Q: The target is a WYL domain-containing protein from Peribacillus, possibly just one domain of it: MSEYWQLEKCSFAFYTENLKVMRSINRSYSDRIRITAEYFKDGKLRRKQYRFGNAELRRIRGYIASE

The starting binder is a nanobody of 126 residues: QVQLVESGGGLVQAGDSLRLSCAASGRTSSLNNTAWFRQAPGKEREFVAAIDLDDGGEYYADSVRGRFTISKDNAKNTVNLRMNSLKSEDTAIYYCAAGRIPRFRDILNPREYDYWGQGTQVTVSS

This is the structural model for those sequences.
């Protein structure tokens, strides 16, 4: 499950529970998609929230569409 | 109606630990999140950590991940923030906040939280 929303002009949040998406973001090594918060349940990472700008919108939408 | 009272702030040295507590009273059964925010002089209030009161899940801002631990004490009806390896940049007023936050809302946004405490000062000297 993944979703994004706008925070302010040119700034967005991306929320994901999808470990494959998290790994894809990590593999892309982009300082334009930054981790802002991590969610843990029973000692396991379950969700991440990120911040990103307009340049990454196509990539983020691609992650959501591939789910 | 919910009231939140923070305690445990103080002056410490860099590398020290502190434990903050947030006591909640009133109609707390409708809340699903309790969080800590902090505000340093000249800066905006920023998210630190939150706990989901329904499932026990814990959120951490990236800047405190691995150093701070949020927990709930059901016997005392408190939410605690244990802060280890404190740095001078952790100096701020720490606020407890609570609300009912739907899954697709920004937990980092102070506007998502309905109830706020008065704050407790944490000062970390180097």
């Amino acid at each position: 499950m993944s979703e994004y929303w706008q925070l302010e002009k040119c700034s967005f949040a991306f929320y994901t529970e999808n470990l494959k998406v998290m790994r894809s973001i990590n593999r892309s090594y982009s300082d334009r998609i930054r981790i802002t918060a991590e969610y843990f349940k029973d000692g396991k990472l379950r969700r991440k929230q990120y911040r990103f700008g307009n340049a990454e919108l196509r990539r983020i939408r691609g992650y959501i569409a591939s789910e | 109606q919910v009231q939140l009272v923070e305690s445990g702030g103080g002056l410490v040295q860099a590398g020290d630990s502190l434990r903050l507590s947030c006591a909640a009273s009133g109609r707390t059964s409708s809340l699903n999140n309790t969080a800590w925010f902090r505000q340093a002089p000249g800066k905006e209030r920023e998210f630190v950590a939150a706990i989901d009161l329904d499932d026990g899940g814990e959120y951490y801002a990236d800047s405190v991940r691995g150093r701070f631990t949020i927990s709930k004490d059901n016997a005392k009806n408190t939410v605690n923030l244990r802060m280890n390896s404190l740095k001078s940049e952790d100096t701020a007023i720490y606020y407890c906040a609570a609300g009912r936050i739907p899954r697709f809302r920004d937990i980092l946004n102070p506007r998502e939280y309905d109830y706020w405490g008065q704050g407790t000062q944490v000062t970390v000297s180097s």

How does it sit on the target?

A: It lies along the target's strands. Every structure and outcome here is a model's prediction, and none is a laboratory measurement. Numbering runs sequentially along each chain, without an antibody scheme.

The binder's E58 in CDR2, and Y60 and D62 in the adjoining framework, pair backbone to backbone with the target's F40, E38 and T36, much like neighboring strands in a sheet. The binder's D55 and Y59 reach the target's Y39, K41 and R47, and its R65 forms a salt bridge with the target's E38. From CDR3, F104 covers the target's M1, E3 and Y15, D106 meets W5 and Q49, and L108 rests against T36 and A37.

Q: The first step is D55E, in CDR2. What does it do?

A: Predicted affinity is higher. Like the aspartate, E55 hydrogen-bonds to the target's Y39 and makes a backbone hydrogen bond with K41, but it adds a salt bridge to the target's R47. Glutamate is one carbon longer, which probably brings its charge within reach. This design becomes the running best.

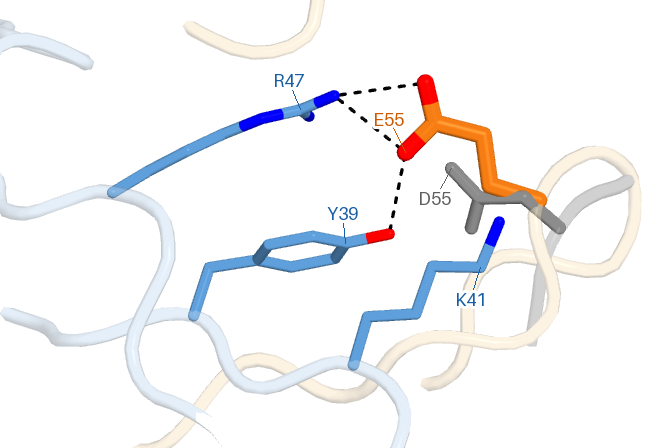
D55E beside the target's Y39, K41 and R47, with the old side chain in gray, the new one in orange and target residues in blue. Dashes in these pictures mark polar contacts in a single prediction; some don't hold up in repeat predictions, and the text doesn't count them.

Q: What about F104P, in CDR3?

A: That is a predicted gain, and it is carried forward. In the running best, F104 leans on the target's Y15. Proline keeps that contact and adds R47, while the binder's R105 also settles against Y15. Proline restricts the backbone, so it may hold the loop in a shape that suits this surface.

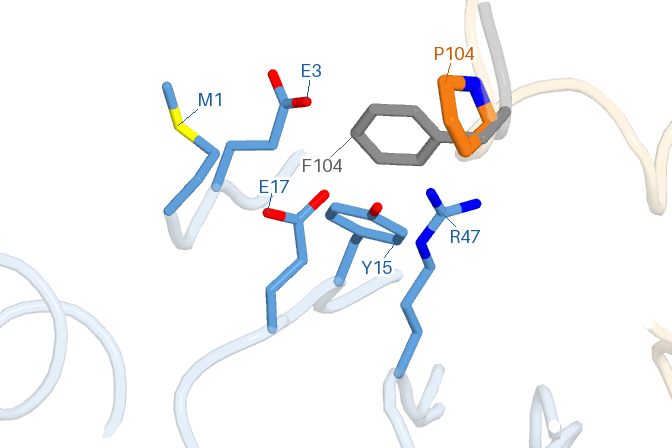
F104P with the target's M1, E3, Y15, E17 and R47.

Q: How does G57W, in CDR2, fare?

A: It is expected to hurt badly, so the running best stands. Glycine only grazes the target's Y39, F40 and K41, whereas tryptophan presses against these and against R46 and R47. CDR3 also gains backbone hydrogen bonds, from P104 to the target's Y39 and from R105 to Q49. But the binder's E55 loses its bonds to Y39, K41 and R47. The large ring may be crowding its neighbors, and added contact does not guarantee a better fit.

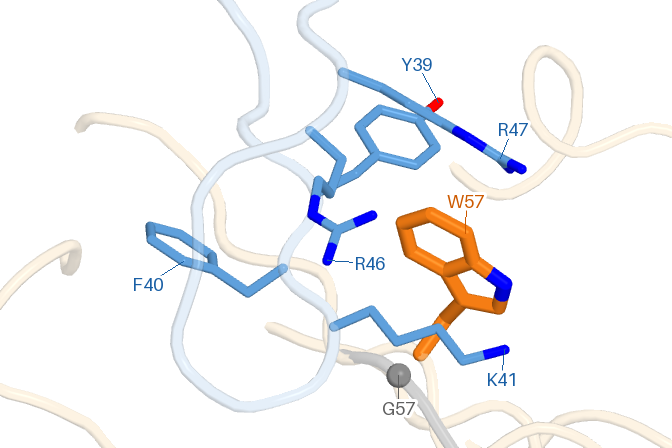
G57W with the target's Y39, F40, K41, R46 and R47.

Q: And G57W together with Y59G?

A: The pair is more likely to bind, by the model, and both swaps join the running best. W57 lies against the target's Y39 and R47, while position 59, whose tyrosine rested on Y39, now only skims E38 and Y39. The CDR3 backbone bonds appear again, and E55 gives up only its hydrogen bond to Y39.

Since Y59G is all that separates this step from the previous one, it is what makes the tryptophan acceptable. A likely reading is that the two bulky rings compete for room around the target's Y39.

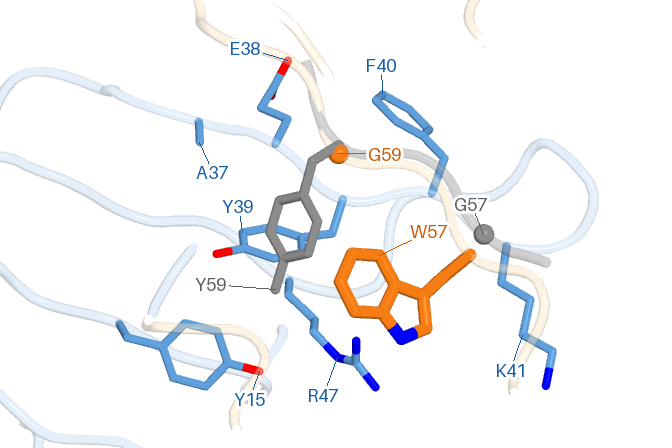
G57W and Y59G with the target's Y15, A37, E38, Y39, F40, K41 and R47.

Q: What comes of D54Y, also in CDR2?

A: It is predicted to be harmless, but no better, and is not kept. Neither residue makes lasting contact with the target. Elsewhere, the binder's W57 picks up the target's F40 and R46 and P104 eases off Y39, with no clear net effect.

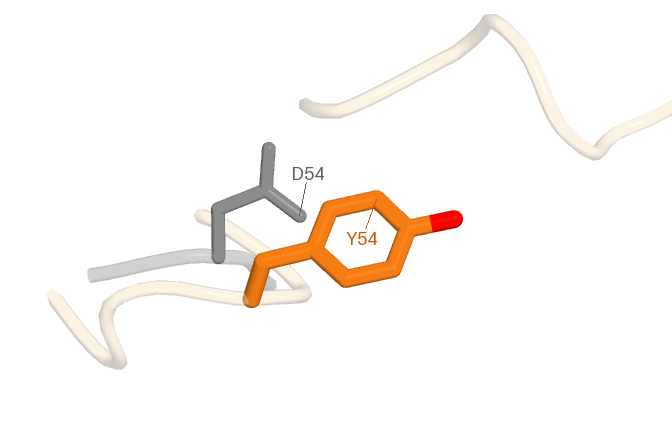
D54Y, with no target residue near enough to draw.

Q: Back in CDR3, what does R105I do?

A: Predicted affinity is much lower, and the swap is dropped. Arginine lies across the target's E3, W5 and Y15, with a salt bridge to E3 and a backbone hydrogen bond to Q49. Isoleucine retains only the W5 and Y15 contacts, and the binder's W57 and P104 both slip off Y39. This patch appears to suit a long side chain that can lie along aromatic rings and deliver a positive charge at its tip.

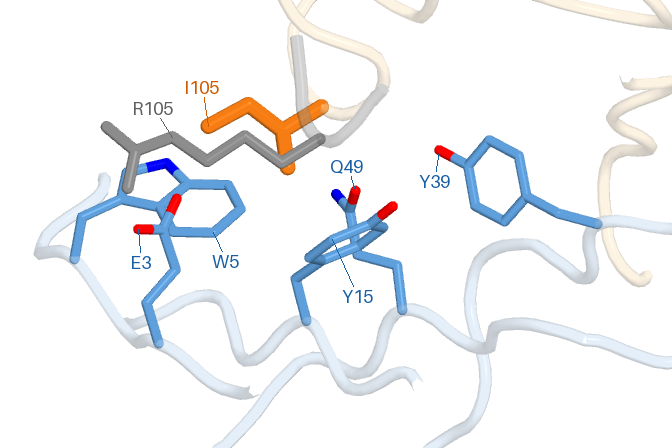
R105I with the target's E3, W5, Y15, Y39 and Q49.

Q: What happens with N33I in CDR1, plus D54Y and G59A in CDR2?

A: Together they are predicted to be helpful, and all three enter the running best. Positions 33 and 54 stay clear of the target before and after. Alanine at 59 sets a methyl group against the target's Y39, which glycine hardly reached, plausibly filling a small gap without tyrosine's bulk. That is the only visible change in contact, but the swaps arrive together, so none can be given the credit.

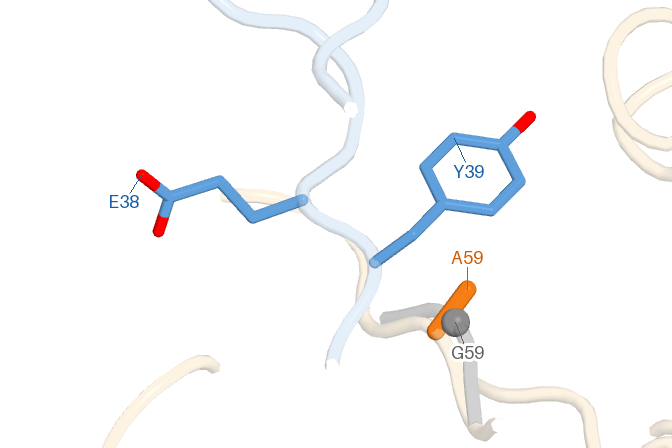
G59A with the target's E38 and Y39.

Q: How does R105I fare on this running best?

A: It is a predicted loss, though a smaller one than before, and arginine stays. This time isoleucine keeps touching the target's E3, W5 and Y15 and preserves the backbone bond to Q49. Only the salt bridge to E3 disappears, which suggests that the charge itself matters.

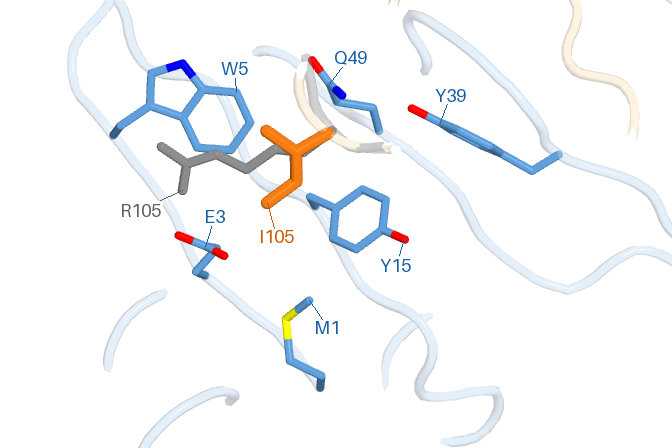
R105I with the target's M1, E3, W5, Y15, Y39 and Q49.

Q: And G56Q, in CDR2?

A: Predicted affinity is essentially unchanged, so the running best remains. Glycine and glutamine both just brush the target's K41, and the added side chain finds no real partner.

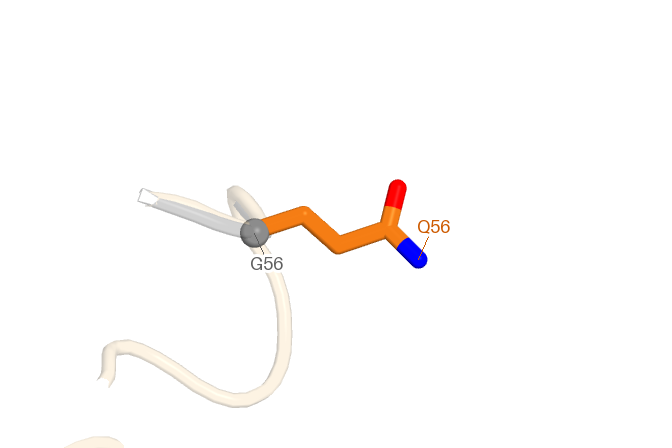
G56Q, with no target residue within drawing range.

Q: What about P104D with I107L, both in CDR3?

A: That design is far less likely to bind, by the model, and is set aside. Proline nestles among the target's Y15, Y39 and R47 and makes a backbone bond to Y39, whereas aspartate holds none of them. Leucine at 107 only grazes Y39, where isoleucine sat firmly. The binder's D106 gains the target's W5 and Q49, but R105 loses its salt bridge to E3 and E55 its backbone bond to K41. The loop seems to sit differently, and either swap could be responsible.

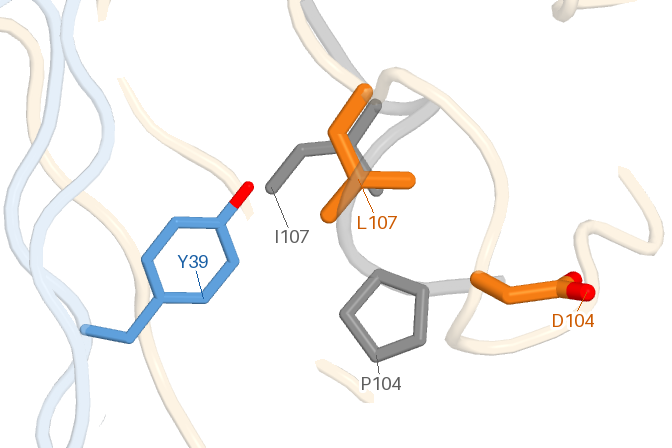
P104D and I107L near the target's Y39, with the old binder laid onto the new pose.

Q: What does W57E do, in CDR2?

A: It is expected neither to help nor to hurt, and tryptophan is retained. Glutamate touches the target's Y39 and K41 as tryptophan does, and adds a salt bridge to R47. The binder's E55 trades its backbone bond with K41 for a salt bridge to the same residue. With an aromatic ring and positive charges both nearby, charge pairing can apparently stand in for broad ring contact.

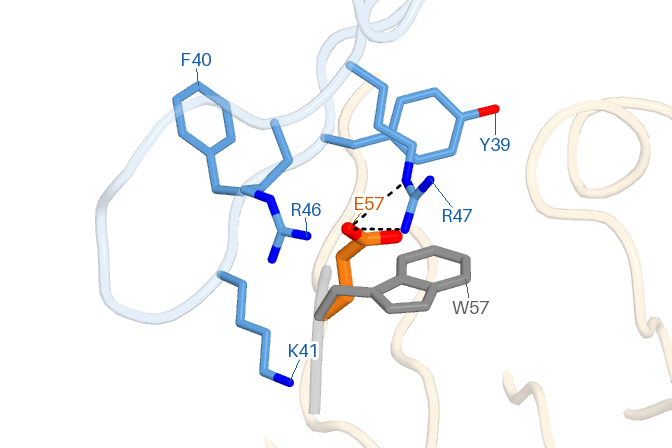
W57E with the target's Y39, F40, K41, R46 and R47.

Q: And I107M, in CDR3?

A: The swap is predicted to be harmful and is not carried forward. Both side chains rest on the target's Y39, so the local contact explains little. The binder's W57, however, shifts from Y39 toward F40, R46 and R47. Flexible methionine may support the arrangement around Y39 less well than branched isoleucine.

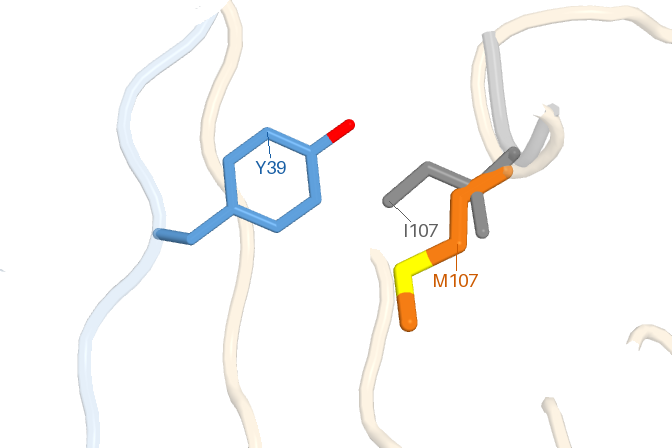
I107M with the target's Y39.

Q: How do E55Y in CDR2 and R105Y in CDR3 fare together?

A: Predicted affinity falls, and neither is kept. Y55 preserves the backbone bond to the target's K41. Y105 keeps arginine's neighbors and even adds the target's M1, but offers E3 a hydrogen bond in place of the salt bridge. The result fits a preference for positive charge at 105, although the swap at 55 may contribute.

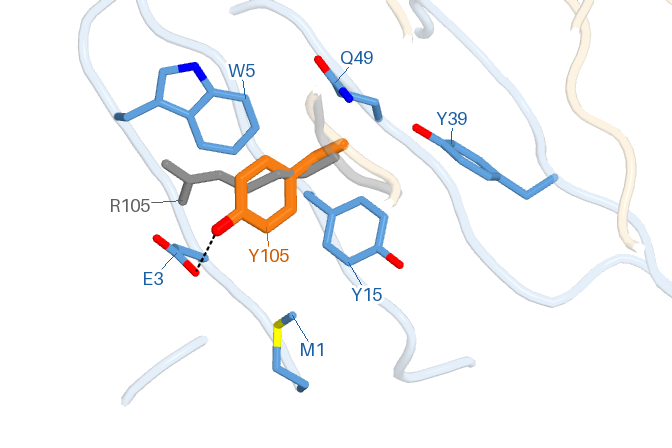
R105Y with the target's M1, E3, W5, Y15, Y39 and Q49.

Q: What about I107V with L108W, in CDR3?

A: This pair is expected to hurt, and the running best holds. Valine still touches the target's Y39. Leucine at 108 sits against the target's A37 and Q49, but tryptophan leaves them for L7, and the binder's W57 loses K41. The ring may be too large for leucine's place, though the shorter valine could also carry a cost.

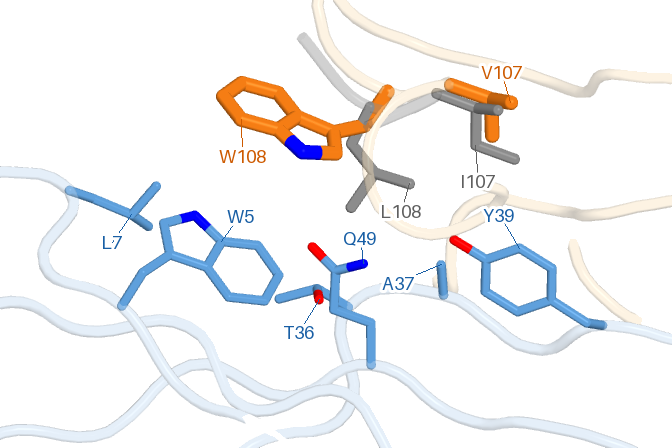
L108W and I107V with the target's W5, L7, T36, A37, Y39 and Q49.

Q: And E55G in CDR2 with I107R in CDR3?

A: That is a large predicted loss, so both are discarded. Each position lets go of the target, 55 losing its backbone bond to K41 and 107 its contact with Y39. The binder's R65 also leaves the target's F40, and R105 loses its backbone bond to Q49. Glycine may loosen CDR2, and arginine may fit poorly in a nonpolar spot, but the two effects cannot be separated.

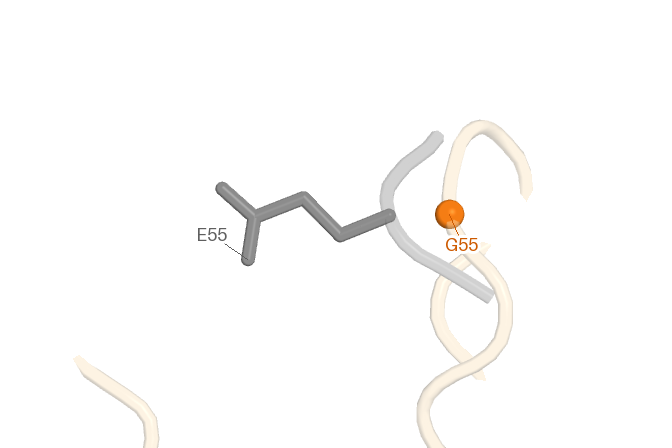
E55G, with no target residue close enough to show.

Q: What does I107E do by itself?

A: Predicted affinity drops sharply, and isoleucine stays. Glutamate remains against the target's Y39 and even hydrogen-bonds to it, but the binder's P104 no longer rests on that ring. Partly burying a charge probably costs more than the new bond returns.

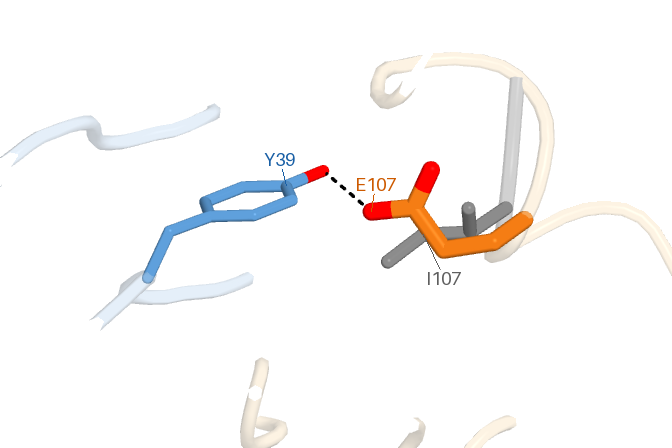
I107E with the target's Y39.

Q: Which design is best overall?

A: The one from the seventh step, which differs from the start by N33I, D54Y, D55E, G57W, Y59A and F104P. Its predicted affinity is much higher than the starting design's, and the model is confident about its interface.

Its sequence is: QVQLVESGGGLVQAGDSLRLSCAASGRTSSLNITAWFRQAPGKEREFVAAIDLYEGWEAYADSVRGRFTISKDNAKNTVNLRMNSLKSEDTAIYYCAAGRIPRPRDILNPREYDYWGQGTQVTVSS

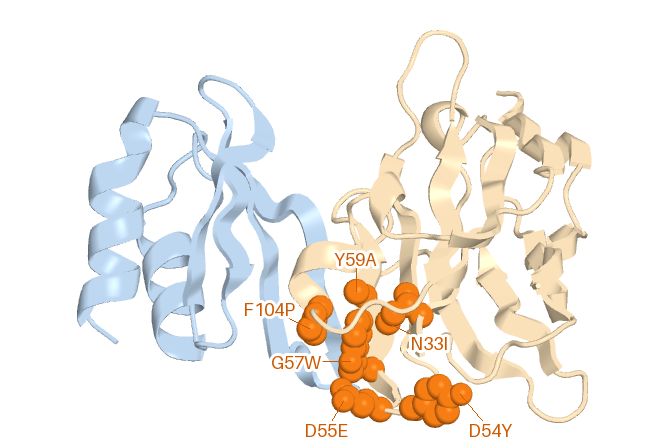
The whole final complex, with the target in pale blue, the binder in pale orange and side chains that differ from the start as orange spheres.

Q: What does this target want from a binder?

A: The predictions favor a binder that pairs with the target's strand and closes around its Y39. The binder's E58, Y60 and D62 supply the backbone pairing, and R65 a salt bridge to the target's E38, though none of these is varied here.

In CDR2, they favor glutamate over aspartate at 55, either tryptophan or glutamate at 57, and a small residue at 59 when 57 is tryptophan. Positions 54 and 56 tolerate the swaps tried. In CDR3, they favor proline at 104, arginine at 105 to span the target's W5 and Y15 and pair with E3, isoleucine at 107 against Y39 and, less certainly, leucine at 108 against A37 and Q49.

They argue against bulky rings at both 57 and 59, against removing the positive charge at 105, and against a charged or more flexible side chain at 107.